User: Which surface of the Halobacterial output domain-containing protein does this antibody Fv cover?

Target: MSDNDIVGEVIEAIAQSDNMDASEVDFILADYIDPVVLEKLENMDDGIWEFTFRVSDHQVRLTHGGTIFIDGMKYKACSGKQK

Starting design: VH: QVQLVQSGAEVKKPGSSVKVSCKASGGTLSDYYLHWVRQAPGQGLEWMGGIIAAVGITDYNQRFKGRVTITADESTSTAYMELSSLRSEDTAVYYCARGAIRDSSGEIRDYWGQGTLVTVSS VL: DIVMTQTPLSLSVTPGQPASISCRSSQSLSKKYFGNLLHWYLQKPGQSPQLLIYFVSNRFSGVPDRFSGSGSGTDFTLKISRVEAEDVGVYYCMQAVQSPYTFGQGTKLEIK

Folding the sequences together gives this model.
């Protein structure tokens, strides 16, 4: 098991919003967000912030503390999502 | 359509500073990575730095760190690049640009400002 | 910093003949989940740079199919199957893998 970074978490959240496995997504993340941006957000230490971008037909909102919203819905990365 | 509209040409003396503006017309800067790129006469392109206005993140090419300050005003959708302690070799065209990203129509978009000539002469 | 090296730096081509431009990076441009983050720009005389090819091989909107890109890792190539007069300008490769973003030196294309 590897720990997911912010990139993996975003892909997983979108996939689950579409009722897909992360390996089945049909988008290329690079079309929508610069990897340097995600890296910088992941390394922010403090503050209250949010950042919004599009992937495919979804709106992704990232917040401080690592919460991900897909189309306004809080994404829950817990044991139930792998059924 | 978004257009990036830059401030006009400037003539500066060595040792002074210049502040170039870049306004996003027909859109916003908030959630986009805006870049500054310069080009000396007859030379290639050189990335100077960038900003993500919504979160206040800046990044600078180490070559320019200490002389370059990049800021943004979200209320006016305008970014600024200030270069201090100007030298004659800073004579260049300065561009702002927003990198290649798919928009809501599904098309990849790439936006560059028209460029701002800064001439540094004694 | 990732150093981007273009060859040749200057190219004079008879109209209708092919042209090929090489771009080599000092480090791999492949990034997990993103692919190869290599773009090609064309700067026509007196204009701002314009995106030509994104992510190695994808033609930007309006770019004729005589332009193609290929490569992976550290070696990339831009090809023009039949050069036309409107293709005159300076071609730049650029990496978007990591900061600072870096460009090749440019390849000036002229018509013979």
């Amino acid at each position: 098991m590897s720990d997911n970074d912010i990139v993996g978490e975003v892909i997983e959240a979108i996939a689950q919003s579409d009722n897909m496995d992360a390996s089945e997504v049909d988008f290329i993340l690079a079309d929508y967000i610069d990897p340097v941006v995600l890296e910088k957000l992941e390394n922010m230490d403090d503050g209250i912030w949010e950042f919004t971008f599009r992937v495919s037909d979804h709106q992704v909102r990232l917040t401080h503390g690592g919460t991900i919203f897909i189309d306004g819905m809080k994404y829950k990365a817990c044991s139930g999502k792998q059924k | 359509q978004v257009q990036l509209v830059q401030s006009g040409a400037e003539v500066k003396k060595p040792g002074s500073s210049v502040k170039v503006s870049c306004k996003a017309s027909g859109g916003t800067l908030s959630d986009y990575y805006l870049h500054w790129v310069r080009q000396a006469p007859g030379q290639g392109l050189e990335w100077m730095g960038g900003i993500i206005a919504a979160v206040g993140i800046t990044d600078y090419n180490q070559r320019f760190k200490g002389r370059v300050t990049i800021t943004a005003d979200e209320s006016t959708s305008t970014a600024y690049m200030e270069l201090s302690s100007l030298r004659s070799e800073d004579t260049a065209v300065y561009y702002c640009a927003r990198g290649a990203i798919r928009d809501s129509s599904g098309e990849i978009r790439d936006y560059w400002g028209q460029g701002t000539l800064v001439t540094v002469s004694s | 910093d990732i150093v981007m090296t273009q060859t040749p730096l200057s190219l004079s081509v008879t109209p209708g003949q092919p042209a090929s431009i090489s771009c080599r990076s000092s480090q791999s441009l492949s990034k997990k989940y993103f692919g190869n983050l290599l773009h090609w720009y064309l700067q026509k005389p007196g204009q701002s740079p314009q995106l030509l090819i994104y992510f190695v091989s994808n033609r930007f909107s309006g770019v004729p199919d005589r332009f193609s890109g290929s490569g992976s890792g550290t070696d990339f190539t831009l090809k023009i199957s039949r050069v036309e007069a409107e293709d005159v300008g300076v071609y730049y490769c650029m990496q978007a893998v990591q900061s600072p973003y870096t460009f090749g030196q440019g390849t000036k294309l002229e018509i013979k």

Reply: It covers the target's loop and helix residues from Leu29 to Met44, including acidic Asp31 and Asp34, with Val7, Ile11, Trp49 and Phe51 alongside. Numbering is sequential along each chain. All structures and outcomes here are computed, not measured.

User: Light Lys31 rests against target Pro35. Is methionine in its place enhancing, neutral or detrimental?

Reply: Neutral, by prediction. Methionine also meets Pro35, so that contact seems not to need a charge. The template, meaning the best design so far, changes only when a variant beats it.

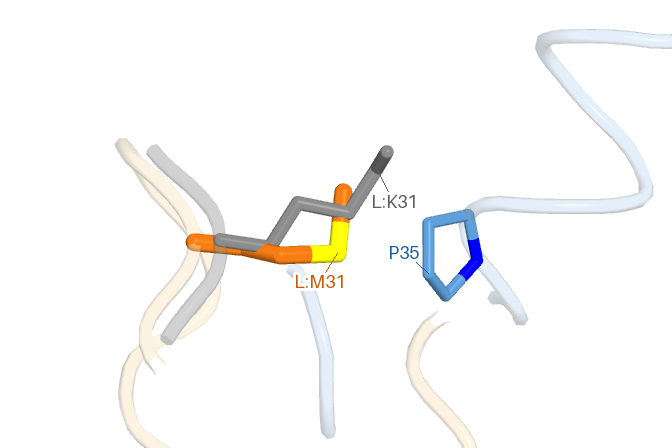
Methionine (orange) is shown in place of light Lys31 (gray), with target Pro35 (blue). Throughout, dashed lines are the polar contacts of just the one model drawn; the text counts only contacts that most of the models share.

User: Heavy Ile52 touches target Val37 and Phe51. Does binding rise with alanine in its place?

Reply: No, predicted binding falls. No reliable pose emerges, but alanine may be too short to reach those hydrophobic partners.

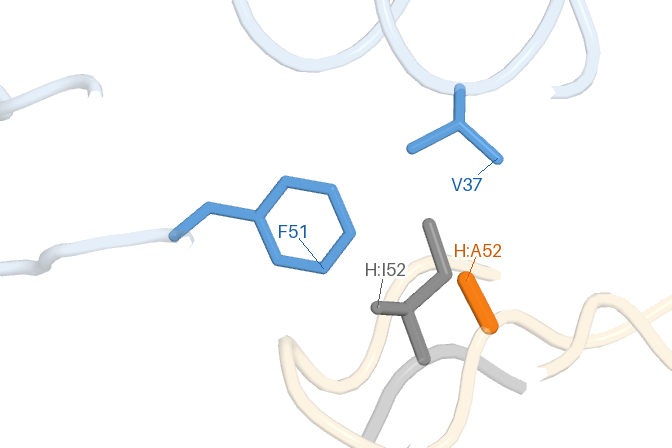
Alanine replaces heavy Ile52 near target Val37 and Phe51.

User: Heavy Val55 contacts target Leu41 and Trp49, while light Val97 grazes target Pro35 and Val36. Summarise the consequence of phenylalanine in place of Val55 and methionine in place of Val97.

Reply: Reduced binding is predicted, with an uncertain pose. Either larger side chain could crowd the interface.

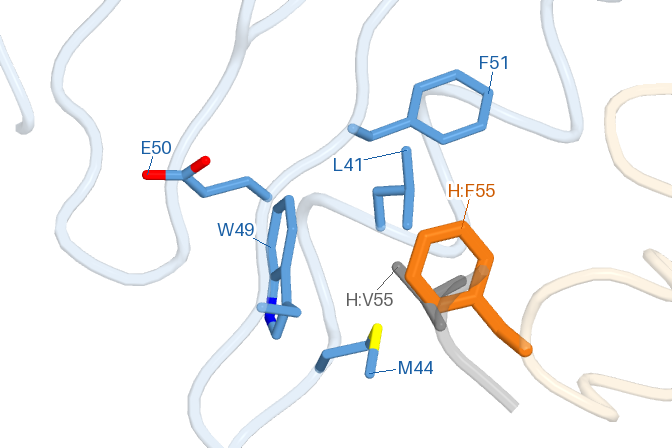
Phenylalanine replaces heavy Val55 near target Leu41, Trp49 and Phe51.

User: Heavy Asp59 forms a salt bridge with target Lys40, and light Leu37 touches target Pro35. What's the likely effect of lysine in place of Asp59 and tryptophan in place of Leu37?

Reply: A large predicted loss, with no dependable pose. Repulsion from Lys40 and tryptophan's bulk are both plausible causes.

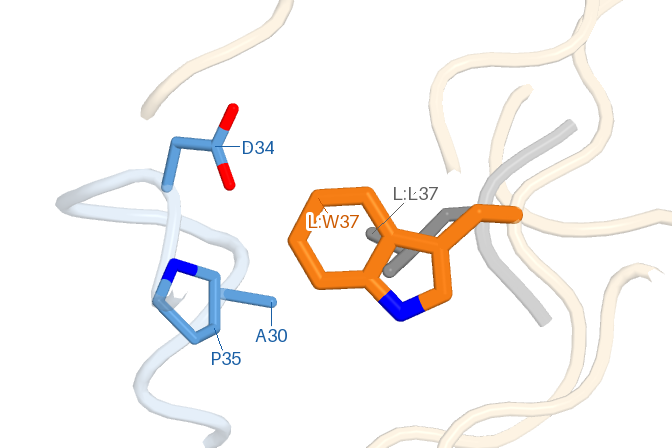
Tryptophan replaces light Leu37 near target Ala30, Asp34 and Pro35.

User: Heavy Asp31 and Ile52 both touch target Phe51, and Ile52 also meets target Val37. How would asparagine in place of Asp31 and valine in place of Ile52 change the interaction?

Reply: They are predicted to strengthen it, and both enter the template. Those contacts persist, and Asn31 adds a hydrogen bond to the backbone of target Thr52. That bond may help while valine, unlike alanine, preserves enough packing, though neither change is isolated.

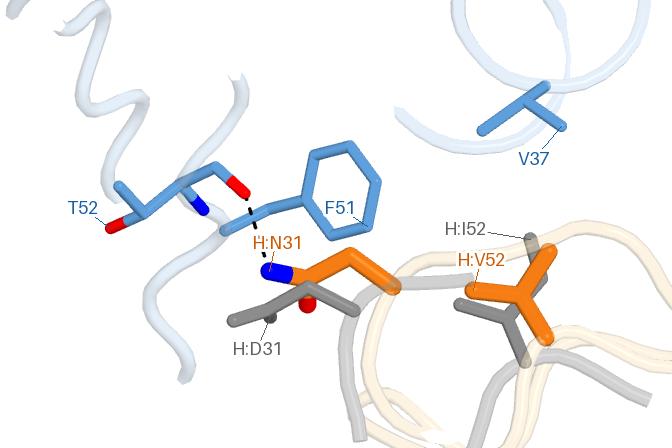
Asparagine and valine replace heavy Asp31 and Ile52 near target Val37, Phe51 and Thr52.

User: Heavy Tyr33 contacts target Asp34 and Val37, and heavy Ile101 contacts target Tyr32 and Ile33. Classify glutamine in place of Tyr33 with valine in place of Ile101.

Reply: Detrimental, by prediction. Gln33 hydrogen-bonds to Asp34 and keeps Val37, while Val101 meets target Asp31 and Tyr32. Light Tyr33 gains a backbone hydrogen bond with target Leu29, but heavy Ile108 leaves Asp31. The smaller side chains may fill the interface less well.

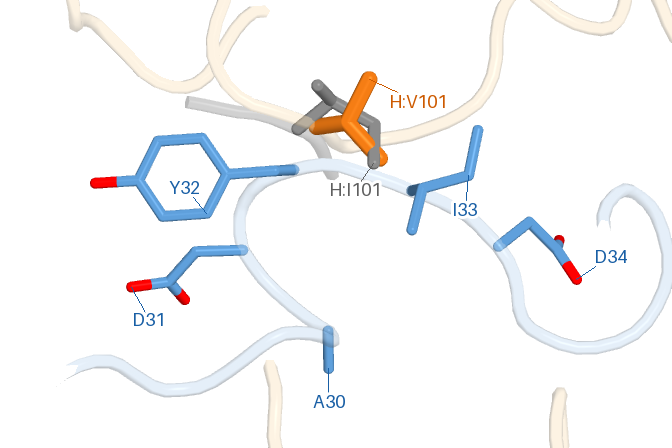
Valine replaces heavy Ile101 near target Asp31, Tyr32 and Ile33.

User: Does binding rise with lysine in place of heavy Ile101, against target Tyr32 and Ile33?

Reply: Yes, predicted binding rises, and lysine joins the template. It keeps both contacts, hydrogen-bonds to the backbone of target Ala30 and forms a salt bridge with target Asp34. Its hydrocarbon stem probably preserves packing while its charged tip suits this acidic loop. Elsewhere, light Phe34 gains target Ile33 and heavy Val55 loses target Trp49.

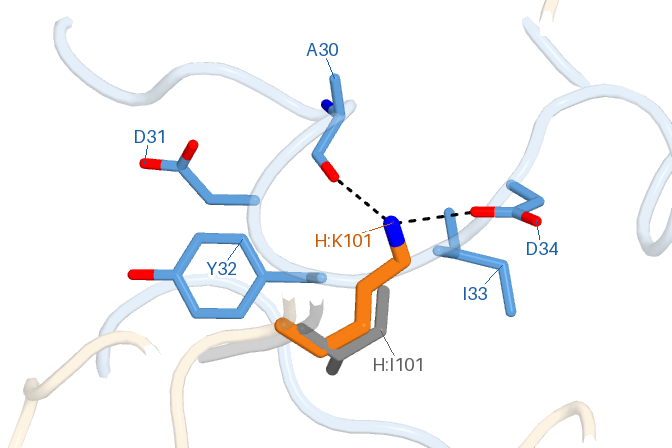
Lysine replaces heavy Ile101 near target Ala30, Tyr32, Ile33 and Asp34.

User: Heavy Ser104 only brushes target Arg54. Summarise the consequence of glutamate in its place.

Reply: Essentially unaltered binding is expected. Glutamate also just skims Arg54, forming no salt bridge despite the opposite charges.

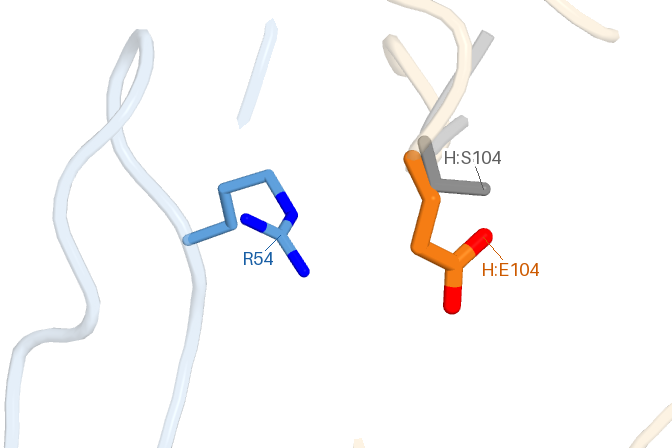
Glutamate replaces heavy Ser104 near target Arg54.

User: Light Lys32 touches target Met1, and light Ser99 grazes target Val36. What's the likely effect of histidine in place of Lys32 and methionine in place of Ser99?

Reply: A large loss in modelled binding. His32 has no stable partner, while Met99 lies against target Val36 and Lys40. Heavy Tyr33, Val52 and Ile57 lose target Asp34, Val37 and Met44 respectively, suggesting that the pair disturbs the heavy chain's fit.

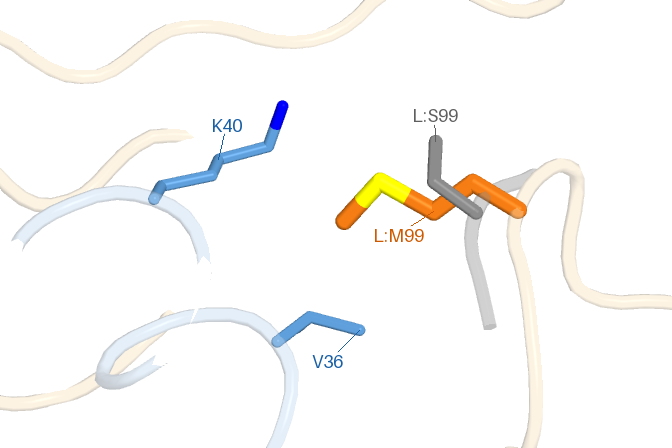
Methionine replaces light Ser99 near target Val36 and Lys40.

User: Heavy Gly99 has no lasting target contact, and light Phe55 rests on target Ala30 and Asp31. How would leucine in place of Gly99 and serine in place of Phe55 change the interaction?

Reply: They are expected to strengthen it, and both join the template. Leu99 has no consistent target partner, and Ser55 scarcely reaches Ala30 and Asp31. However, heavy Val55 regains target Trp49, light Leu37 gains Ala30, and light Tyr33 makes a backbone hydrogen bond with target Leu29. The loops may settle better, through either change or both.

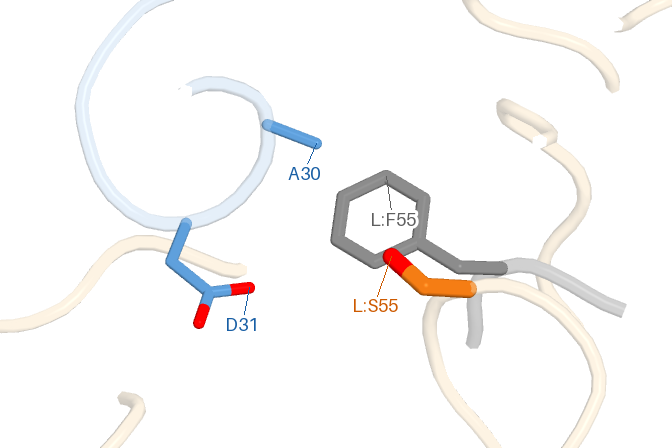
Serine replaces light Phe55 near target Ala30 and Asp31.

User: Light Leu37 now touches target Ala30 and Pro35. Classify phenylalanine in its place.

Reply: Detrimental in the prediction. Both contacts remain and light Tyr33 gains target Gly8, but its bond to target Leu29 disappears, and heavy Val55 loses target Trp49. The ring may displace its neighbours, consistent with the earlier tryptophan variant.

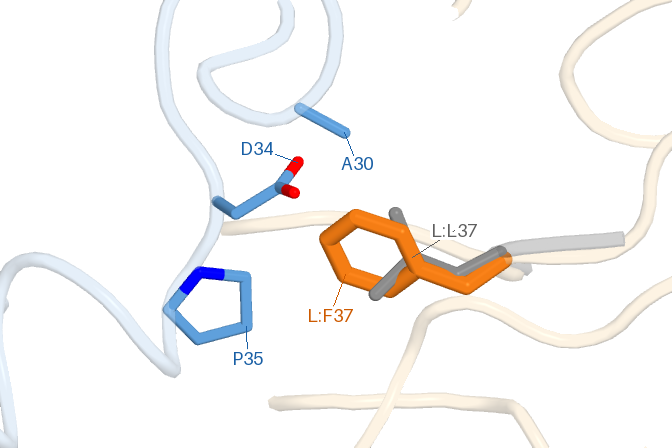
Phenylalanine replaces light Leu37 near target Ala30, Asp34 and Pro35.

User: Does binding rise with tyrosine in place of heavy Ser104, which skims target Arg54?

Reply: No, predicted binding falls sharply, leaving no trustworthy pose to explain why. Since glutamate is tolerated, the bulky ring may not fit.

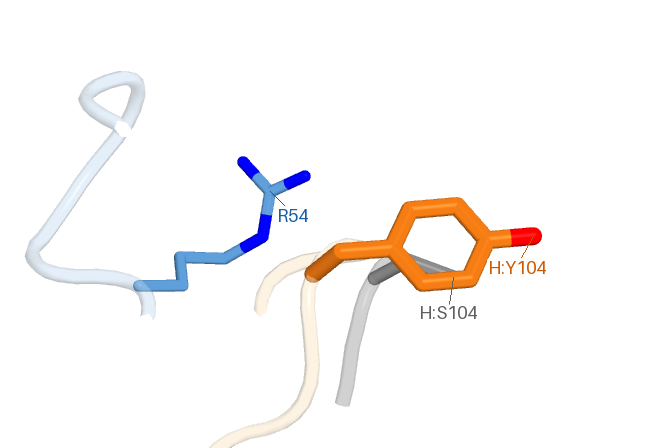
Tyrosine replaces heavy Ser104 near target Arg54, with the variant laid onto the template's pose.

User: Heavy Val55 contacts target Leu41, Trp49 and Phe51, and heavy Thr58 grazes target Lys40. Summarise the consequence of isoleucine in place of Val55 and glutamine in place of Thr58.

Reply: Predicted binding is about the same. Ile55 keeps Trp49 and Phe51 but loses Leu41, and Gln58 stays peripheral. A similar branched side chain apparently serves at position 55.

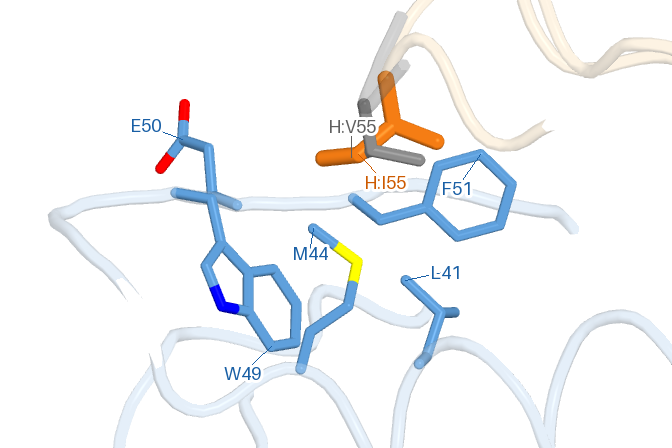
Isoleucine replaces heavy Val55 near target Leu41, Trp49 and Phe51.

User: Heavy Ile57 touches target Val37, Lys40 and Met44. What's the likely effect of leucine in its place?

Reply: No real change is predicted. Leucine meets target Lys40 and Leu41, while heavy Val55 loses target Leu41 and Trp49. Light Tyr33 trades its bond to target Leu29 for contact with target Gly8. The contacts don't explain why these losses cost so little here.

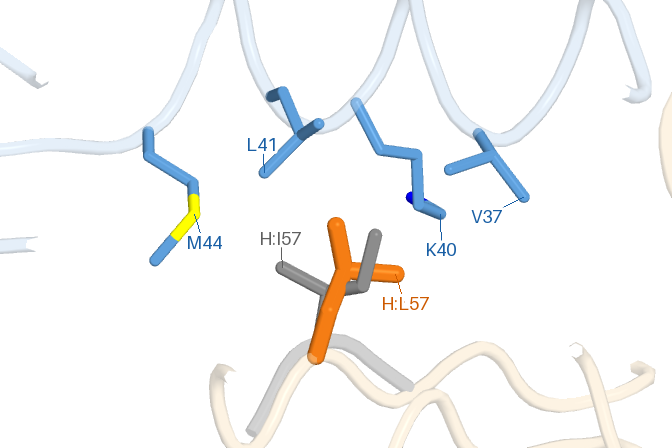
Leucine replaces heavy Ile57 near target Val37, Lys40, Leu41 and Met44.

User: Heavy Leu29 makes no persistent target contact. How would isoleucine in its place change the interaction?

Reply: It is expected to leave it much as it is, probably because isoleucine also stays off the target.

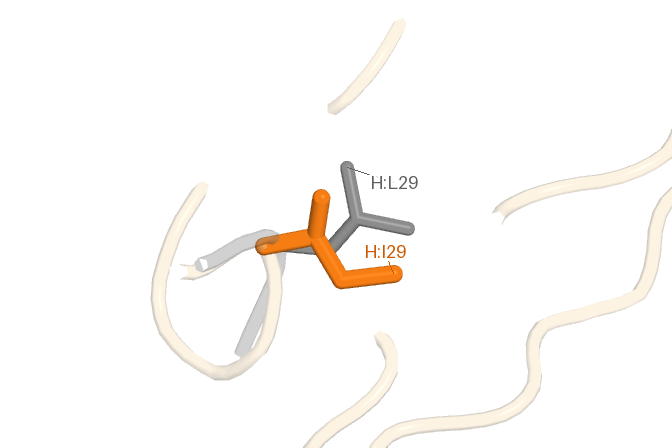
Isoleucine replaces heavy Leu29, with no target residue close enough to draw.

User: Heavy His35 grazes target Asp34, and heavy Ile57 contacts target Val37, Lys40 and Met44. Classify isoleucine in place of His35 with glutamate in place of Ile57.

Reply: Neutral, as modelled. Ile35 has no regular target contact, and Glu57 keeps only Met44. Heavy Tyr33 loses Asp34, and heavy Val55 trades target Phe51 for Met44. New packing of heavy Asn31 on target Thr52 and heavy Ala54 on Phe51 may compensate.

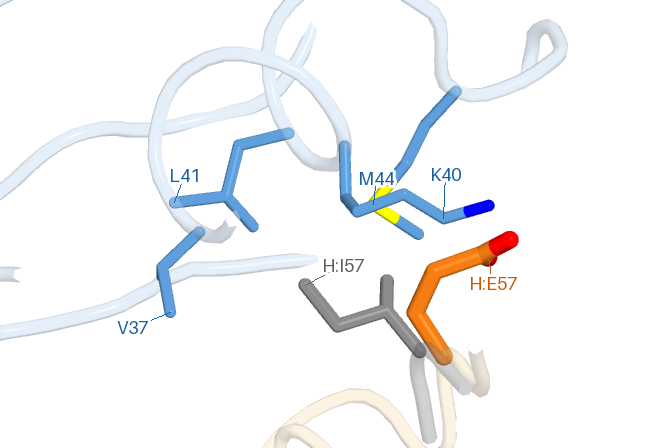
Glutamate replaces heavy Ile57 near target Val37, Lys40, Leu41 and Met44.

User: Which design is best overall?

Reply: The template carrying heavy Asn31, Val52, Leu99 and Lys101 with light Ser55 is predicted to bind far better than the start, with a confidently modelled interface.

Final design: VH: QVQLVQSGAEVKKPGSSVKVSCKASGGTLSNYYLHWVRQAPGQGLEWMGGIVAAVGITDYNQRFKGRVTITADESTSTAYMELSSLRSEDTAVYYCARLAKRDSSGEIRDYWGQGTLVTVSS VL: DIVMTQTPLSLSVTPGQPASISCRSSQSLSKKYFGNLLHWYLQKPGQSPQLLIYSVSNRFSGVPDRFSGSGSGTDFTLKISRVEAEDVGVYYCMQAVQSPYTFGQGTKLEIK

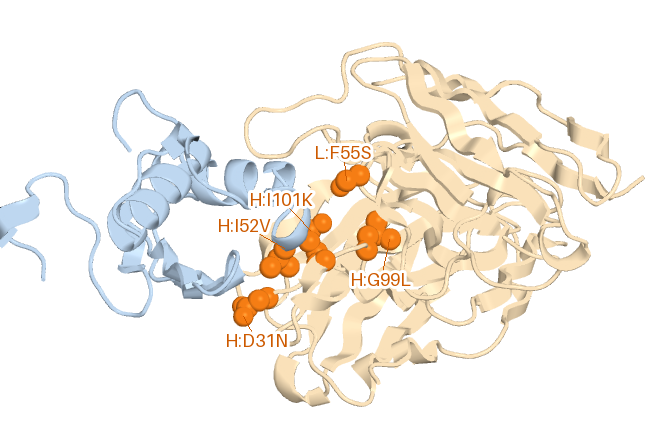
The final complex shows the target in pale blue, the binder in pale orange and the changed side chains as orange spheres.

User: What does this target want from a binder?

Reply: The predictions favor positive charges at its acidic loop, with heavy Lys101 pairing with target Asp34 and heavy Arg102 with target Asp31. The best design also pairs heavy Asp59 with target Lys40 and light Lys31 with target Glu39, while heavy Asn31 bonds to the target's backbone.

They favor medium aliphatic side chains at heavy 52 and 55, against target Val37, Leu41, Trp49 and Phe51, while heavy 57 is more tolerant. Aromatic heavy Tyr33 and light Tyr33, Phe34 and Tyr101 supply further packing, and leucine suits light 37. Heavy Leu99 and light Ser55 are favored as a pair.

They disfavor alanine at heavy 52 and aromatic rings at light 37 or heavy 104. Paired changes also suggest caution about reversing the charge at heavy 59, placing a ring at heavy 55, shrinking heavy 33 and 101, or combining light His32 with Met99.